A helical minibinder against a Eubacteriales response regulator

The surface of this response regulator from Eubacteriales poses a mixed chemical problem. Nonpolar side chains, which favor burial, lie among charged ones, which need water or a partner. The 88-residue binder meets this surface with its first and third helices.

Target: MNYTILIADDEPEIRTLLRLYLENENYQIIEAENGKQALELLKKEHVDLCLLDIMMPEMDGYHVLQELRKTSNIPVMILSAKDADSEKILGLNLGADDYLAKPFNPLEAVARVNSNIRRFYALGTAELSSGMLTVRDLELDPEGCVLKKMENRLN

Starting binder: SDAEPKAELIRVLASNLKLLKGLEELAAKMGVDVSEPKALRKRGEALVKAAEKSDDVSDDALRELVDMTREIIKSHEELTDRFMAARQ

A model of the two together, with the target as the first chain:
């Protein structure tokens, strides 16, 4: 099953970086460069998770989140600046499910997307039971879960 | 058997090498020096090819795969930091 991720961020470099890593996980990616585009896509397309930059032109991420939450409970991860605790706190209070501070490790971004999708749609399901679990799913459980098992065997 | 864990280590390393190559291309377009991560990636790619052709599942061979994988993952973090700094 290929989930669809919306990346709403006005920085094309950020969108391209996230697309690279998320498409490697077989996600389908839709991009928006501002809040108005993000809302149009959320209305028109099926979206399973939204990566939502707070500081976008035309319409900021808070407005997008408020509008989305009138009709949808899909996972929303906010993208915030490193020293913008108020953006993070307000976003979470408005109904965001997670956050990712810029600059971010793209492997962490993938792991958080996987975790939020799993929690919302697949809560410990067949992907884990089928043995299709990847190292990506284990990297924030110190990407060393696979590496840690091997190190234990070697020592 | 050690063949199954070796195959999994190779898969993990190969996946991270593919992603690092993509990140190098993005960073290079922004003028970031990618010579160090590229050299490391080339070493990792050679290790994957050698491991795929070998039946060696000794502890030393597996440790080499583990060590390279950790270096590649660290390189993702370091190159991403430079990529993010360059966009500002």
């Amino acid at each position: 099953m290929n989930y669809t991720i919306l990346i709403a961020d006005d920085e094309p470099e950020i969108r391209t970086l996230l697309r690279l890593y998320l498409e490697n996980e077989n996600y389908q990616i839709i991009e928006a460069e501002n809040g108005k585009q993000a809302l149009e896509l959320l209305k028109k397309e099926h979206v399973d998770l939204c990566l939502l930059d707070i500081m976008m032109p035309e319409m900021d991420g808070y407005h997008v989140l408020q509008e989305l939450r009138k009709t949808s409970n899909i996972p929303v991860m906010i993208l915030s600046a490193k020293d913008a605790d108020s953006e993070k706190i307000l976003g979470l209070n408005l109904g965001a499910d997670d956050y990712l501070a810029k600059p971010f490790n793209p492997l962490e971004a993938v792991a958080r997307v996987n975790s939020n999708i799993r929690r919302f749609y697949a809560l410990g399901t067949a992907e884990l039971s089928s043995g299709m679990l990847t190292v990506r799913d284990l990297e924030l459980d110190p990407e060393g879960c696979v590496l840690k098992k091997m190190e234990n065997r070697l020592n | 058997s050690d063949a199954e864990p070796k195959a999994e280590l190779i898969r993990v390393l190969a996946s991270n090498l593919k992603l690092l190559k993509g990140l190098e291309e993005l960073a290079a377009k922004m003028g970031v020096d990618v010579s160090e991560p590229k050299a490391l990636r080339k070493r990792g790619e050679a290790l994957v090819k050698a491991a795929e052709k070998s039946d060696d599942v000794s502890d030393d061979a597996l440790r080499e795969l583990v060590d390279m994988t950790r270096e590649i993952i660290k390189s993702h973090e370091e190159l991403t930091d430079r990529f993010m700094a360059a966009r500002q």

All structures and outcomes here are computed, with each verdict on binding drawn from a predicted interface and none from measurement. Each round edits the working design, the best so far, and is compared with it.

Round 1 makes V12E and D81W, and the predicted grip on the target tightens. Neither position had a steady contact. Now Glu12, in the first helix, rests against the target's Val146, and Trp81, in the third, against its Pro103. The added contact surface may explain the gain. Both edits enter the working design.

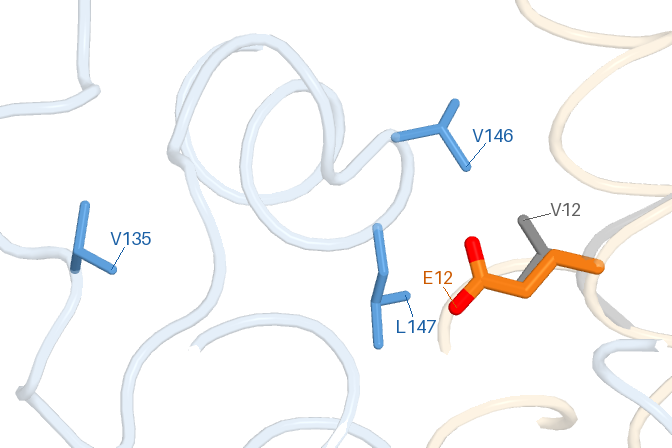
V12E beside target Val135, Val146 and Leu147, with the old side chain gray, the new one orange and target residues blue. These views use one predicted model apiece and draw its polar contacts as dashes; some don't hold up in repeat predictions, and the text doesn't count them.

With L23M, H76L and M84W introduced in round 2, predicted affinity falls sharply. The binder's His76 had hydrogen-bonded to target Tyr21, its Met84 had lain against target Ile14, Pro103 and Phe104, and its Leu23 made only glancing contact. The variant cannot be placed reliably, so no new contacts explain the loss.

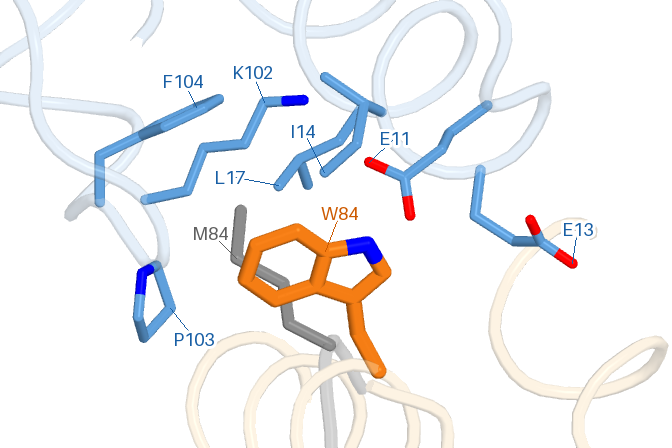
M84W with target Ile14, Leu17, Pro103 and Phe104.

With D2T, D59K and V66M in round 3, the binder is expected to bind less tightly. Thr2 loses the salt bridge to target Arg153, Lys59 leaves target Leu154, and Met66 gives up the valine's packing on target Leu147, Met150 and Glu151. Removing two acids near an arginine plausibly weakens the attraction there.

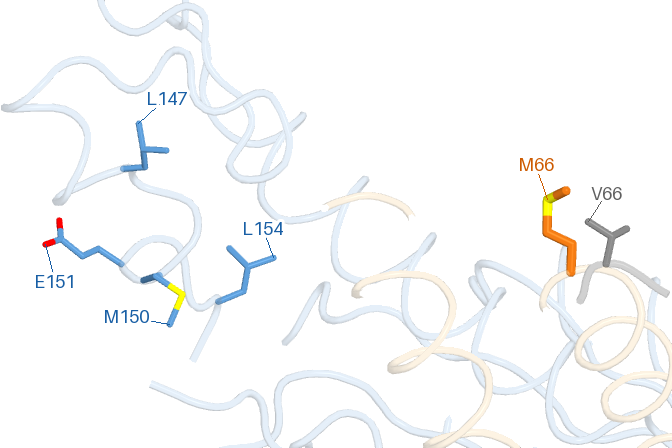
V66M with target Leu147, Met150, Glu151 and Leu154.

In round 4, the I73R and E77D form is predicted to perform worse than the working design. Arg73 trades packing on target Leu107 for a salt bridge to target Glu143, while Asp77 hydrogen-bonds to target Asn105, which the glutamate merely touched. These polar links may not repay the cost of shedding water.

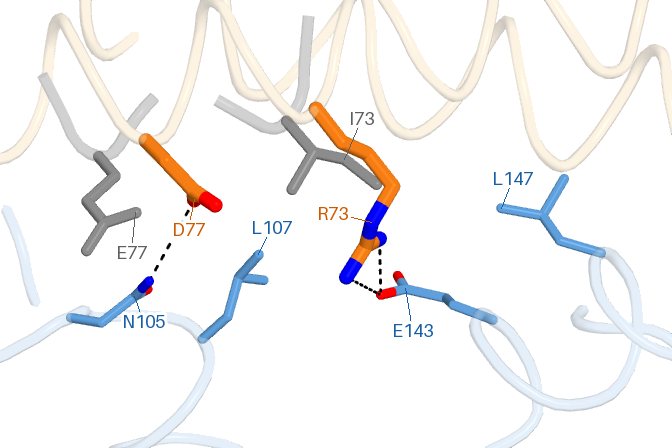
I73R and E77D with target Asn105, Leu107 and Glu143.

Introducing P5L and T80V in round 5 greatly lowers predicted affinity. Val80 sits on target Pro106 as the threonine did, but Leu5 loses the proline's contact with target Met150, and the binder's Leu62 and Arg63 release target Leu154. The losses cluster around that target helix, which casts suspicion on P5L.

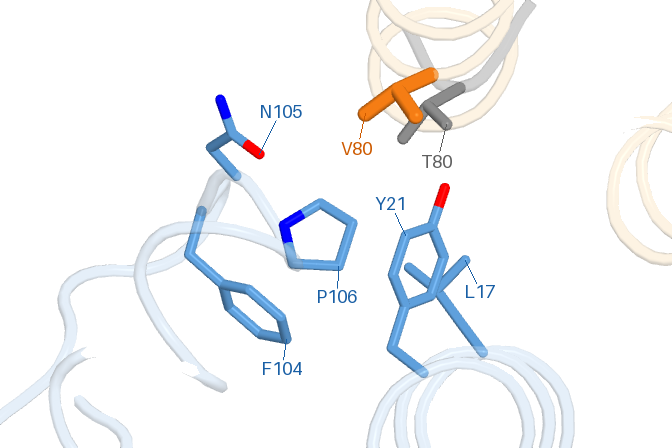
T80V with target Tyr21, Phe104 and Pro106.

Round 6 combines T80V, W81S and M84W, and the modelled grip tightens. Ser81 relinquishes target Pro103, while Val80 keeps target Pro106. Trp84 retains the methionine's partners, reaches target Lys102 and hydrogen-bonds to the backbone of target Phe104. A broad ring with an NH donor seems well suited here, though its contribution is not isolated. All three edits are carried forward, including two seen in earlier losing combinations.

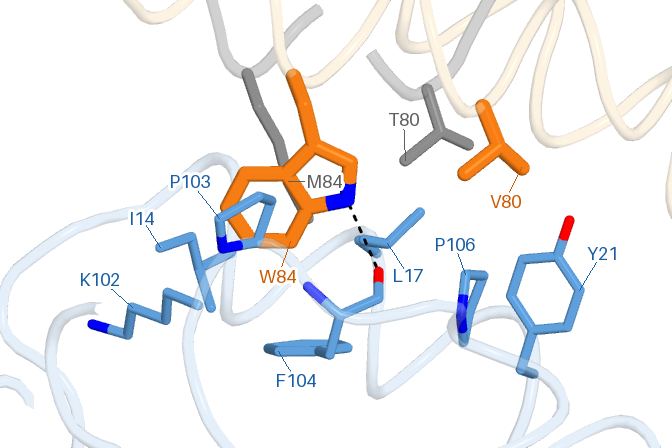
M84W and T80V with target Ile14, Lys102, Pro103, Phe104 and Pro106.

With E12L, L26V and R70I introduced in round 7, computed affinity drops steeply. Leu12 cannot make the hydrogen bond that the glutamate had by now formed with the backbone of target Leu147. Val26 falls short of target Leu17, and Ile70 keeps target Leu147 but forfeits the salt bridge to target Glu151. The binder shifts, perhaps for want of these polar anchors.

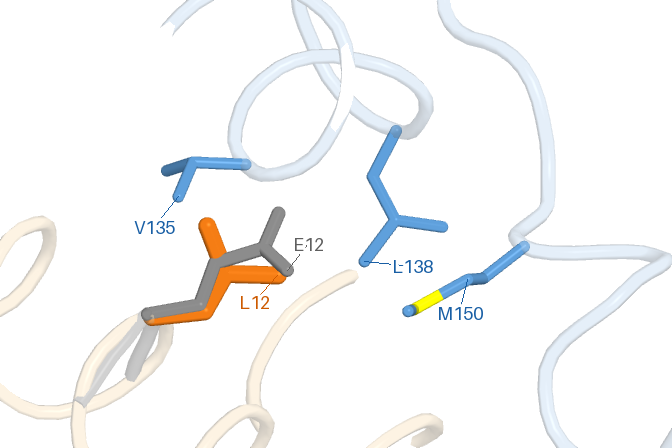
E12L with target Val135, Leu138 and Met150, the old binder laid onto the new pose.

With D2G, E8D and R70L in round 8, the binder is expected to bind far less tightly. Gly2 and Leu70 cannot form the salt bridges to target Arg153 and Glu151, and the shorter Asp8 leaves target Val146. The binder moves and loses further contacts with target Met150 and Leu154, suggesting that the charge pairs help position it.

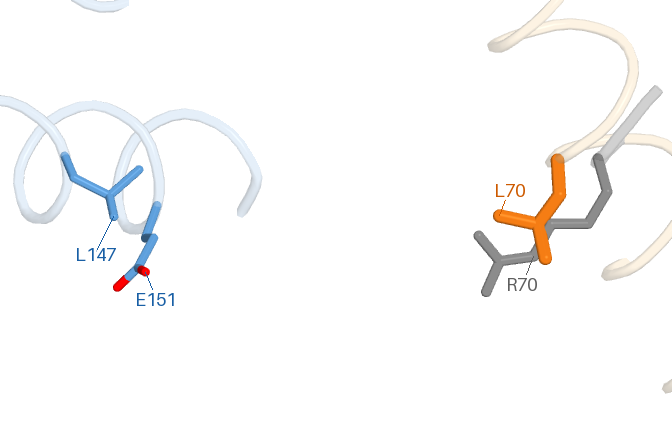
R70L with target Leu147 and Glu151.

In round 9, the I73R, H76L and E77D form is predicted to outperform the working design, and replaces it. Leu76 gives up the histidine's hydrogen bond and only brushes target Tyr21. Arg73 and Asp77 graze the target, at positions that already contributed little. The gains lie in the binder's first helix: Glu12 meets target Glu143, Ser15 hydrogen-bonds to target Asn24, and Leu19 packs against target Leu20. Replacing the histidine may let that helix settle, but the background has also changed since round 4, so H76L cannot take sole credit.

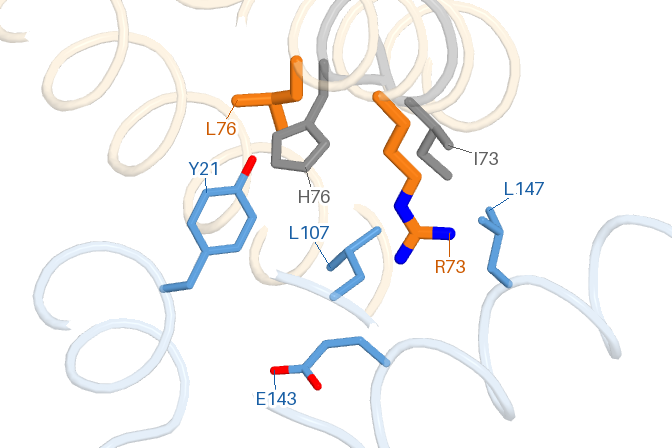
H76L and I73R with target Tyr21, Leu107, Glu143 and Leu147.

Introducing E12Y, L19W and G22V in round 10 lowers predicted affinity substantially. Tyr12 removes a like-charge pairing with target Glu143 and hydrogen-bonds to the backbone of target Pro142. Trp19 exchanges target Leu20 for Leu107, while Val22 takes up Leu20. Yet contacts with target Val146 and Arg153 are lost, so the added bulk may disturb the first helix's seating.

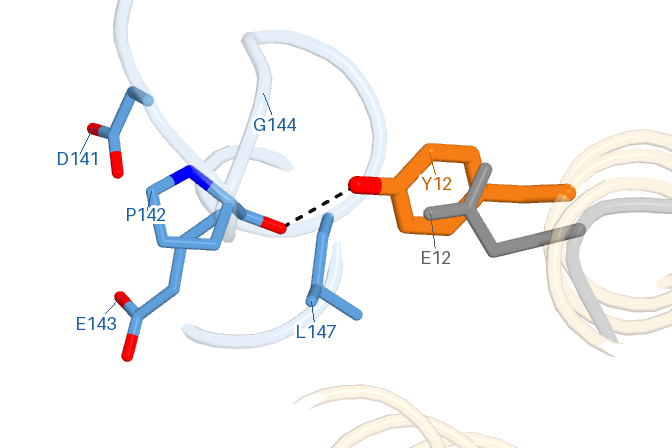
E12Y with target Pro142, Glu143 and Leu147.

Round 11 brings L19A, D59G and R63M, and the predicted grip loosens greatly. Ala19 is too small to cover target Leu20, Tyr21 and Asn24 as leucine did. In the third helix, Gly59 loses the aspartate's present salt bridge to target Arg153, and Met63 loses the arginine's hydrogen bond to the backbone of target Leu154. Two separate patches suffer at once.

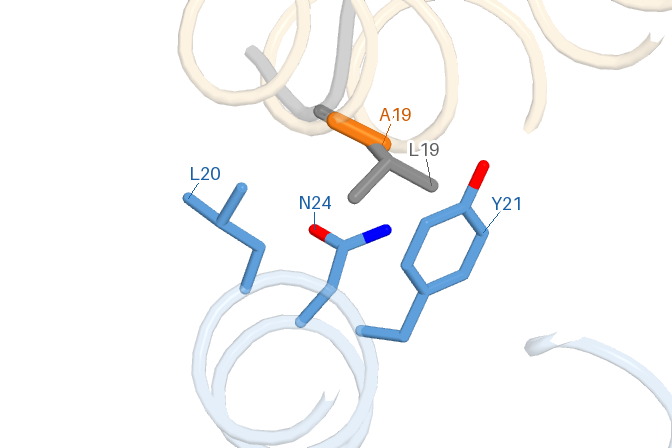
L19A with target Leu20, Tyr21 and Asn24.

With E8Q, L26V and D59A introduced in round 12, modelled affinity falls. Gln8 leaves target Val146, Val26 again misses target Leu17, and Ala59 holds neither target Arg153 nor Leu154. The binder shifts and its Asp2 also releases the arginine, consistent with a need for acidic partners there.

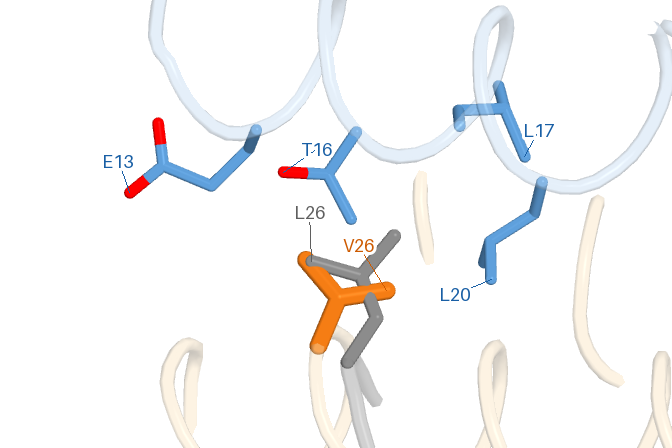
L26V with target Glu13, Thr16 and Leu17.

With S15N, M30Q and R87I in round 13, the binder is expected to bind about as tightly as before. Asn15 loses the hydrogen bonds to target Asn24, while Gln30 preserves contact with target Glu13. Ile87 gives up a salt bridge to target Glu11 but packs on target Glu13 and Ile14, which may compensate. The working design stands.

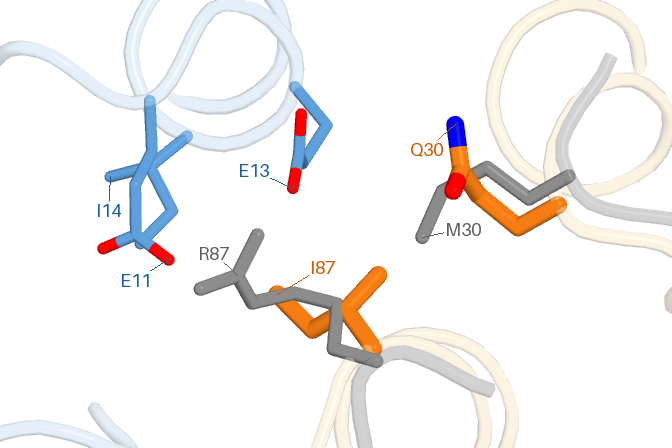
R87I and M30Q with target Glu11, Glu13 and Ile14.

In round 14, the E8A, R70Q and F83Y form is predicted to fare far worse than the working design. Ala8 leaves target Val146, and neutral Gln70 loses target Glu151. Tyr83 gains a hydrogen bond to the backbone of target Glu13 but loses the phenylalanine's contact with target Ile14. One new bond apparently cannot offset the lost packing and charge pairing.

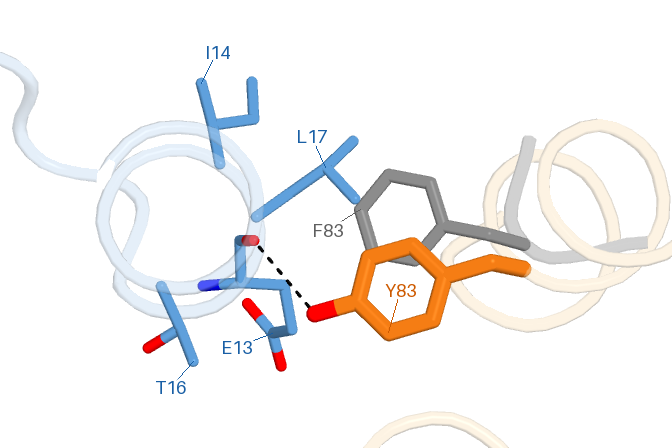
F83Y with target Glu13, Ile14 and Leu17.

Introducing E12D, L26Y and M30F in round 15 sharply lowers computed affinity. Asp12 withdraws from target Glu143, Tyr26 loses target Leu17, and Phe30 only skims target Glu13, where methionine had packed. Rigid rings may fit this stretch less well than aliphatic chains.

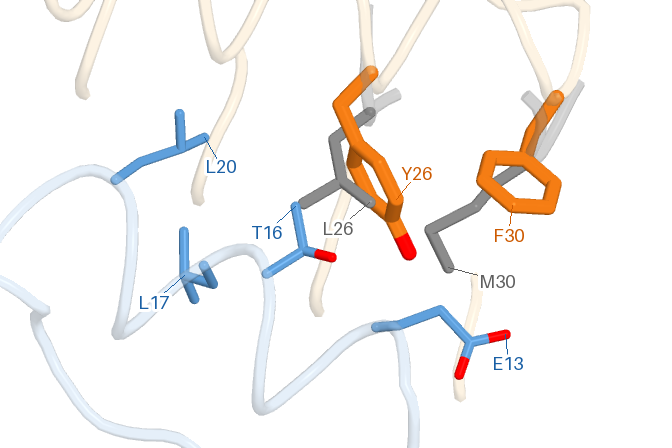
L26Y and M30F with target Glu13, Thr16 and Leu17.

Round 16 makes E8G, R70Y and W84V, and the modelled grip loosens markedly. Gly8 and Tyr70 lose target Val146 and Glu151, respectively. Val84 retains only target Pro103 from the tryptophan's broad footprint and cannot replace its hydrogen bond. The binder shifts, probably because both ends of the interface are weakened.

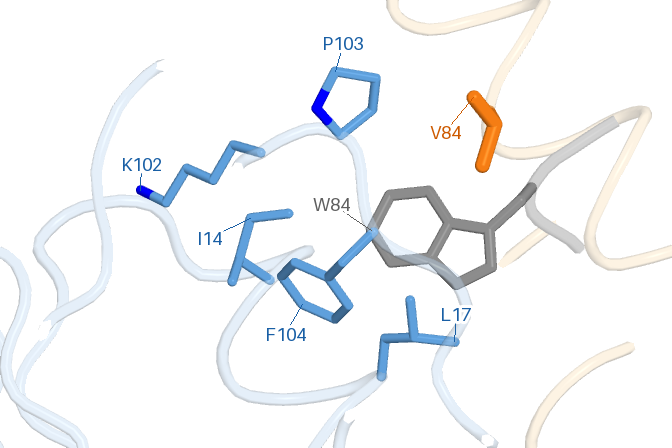
W84V with target Ile14, Leu17, Lys102, Pro103 and Phe104.

With E12D, S15T and L23I introduced in round 17, predicted affinity holds about steady. Asp12 leaves target Glu143 and Thr15 loses the hydrogen bonds to target Asn24, but Ile23 packs on target Leu20 and Tyr21, which leucine only grazed. This may offset the contacts with target Val146 and Arg153 lost as the binder shifts. The tolerance of E12D here points to the aromatic edits as the likelier trouble in round 15. The working design is retained.

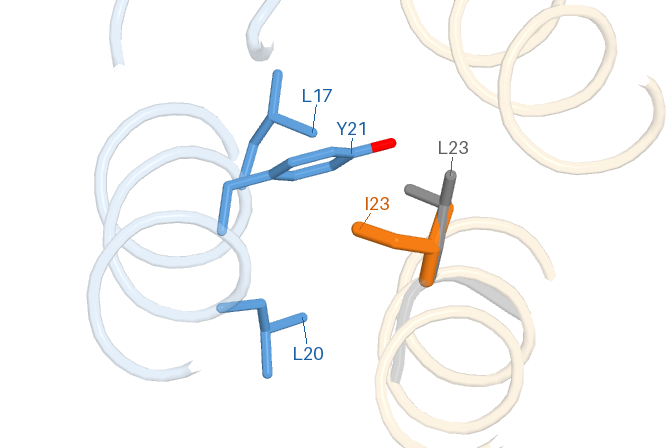
L23I with target Leu17, Leu20 and Tyr21.

The best design overall is that of round 9, with V12E, I73R, H76L, E77D, T80V, D81S and M84W relative to the start. Its interface is modelled with confidence, and it is predicted to bind far better than the starting binder.

Final binder: SDAEPKAELIRELASNLKLLKGLEELAAKMGVDVSEPKALRKRGEALVKAAEKSDDVSDDALRELVDMTREIRKSLDELVSRFWAARQ

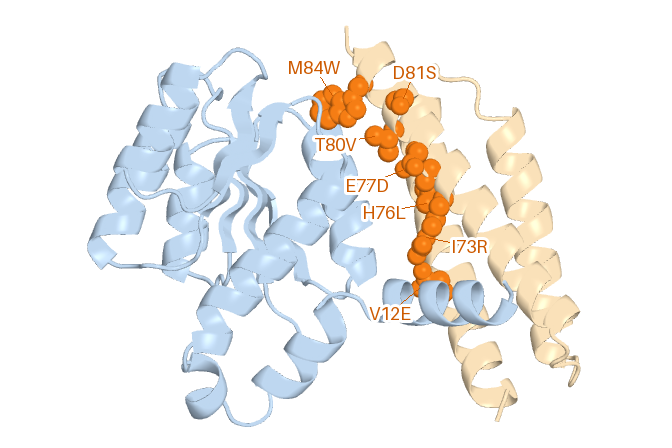
The whole final complex, with the target pale blue, the binder pale orange and side chains that differ from the start as orange spheres.

The predictions favor a binder that joins nonpolar packing to well-placed charges, although grouped edits make each preference an inference. At one end, the binder's Trp84 covers target Ile14, Leu17 and Lys102 through Phe104 and donates a backbone hydrogen bond, with its Phe83 and Val80 packing alongside. In the middle, leucines suit binder positions 19 and 26, facing target Leu20, Tyr21 and Leu17. At the other end, the binder's Leu9, Leu62 and Val66 cover target Val146, Met150 and Leu147. Around them, the models favor acids at binder positions 2 and 59 for target Arg153, and arginines at 63 and 70 for the target's Leu154 backbone and Glu151.

Binder positions 15, 30 and 87 accept some substitutions, and the hydrogen bond from position 76 appears dispensable. The changes to avoid are replacing the binder's Arg70, Asp59 or Pro5, shrinking its Trp84, and making its side chains at 19 and 26 smaller or aromatic. Every variant containing one of these is predicted to bind less well.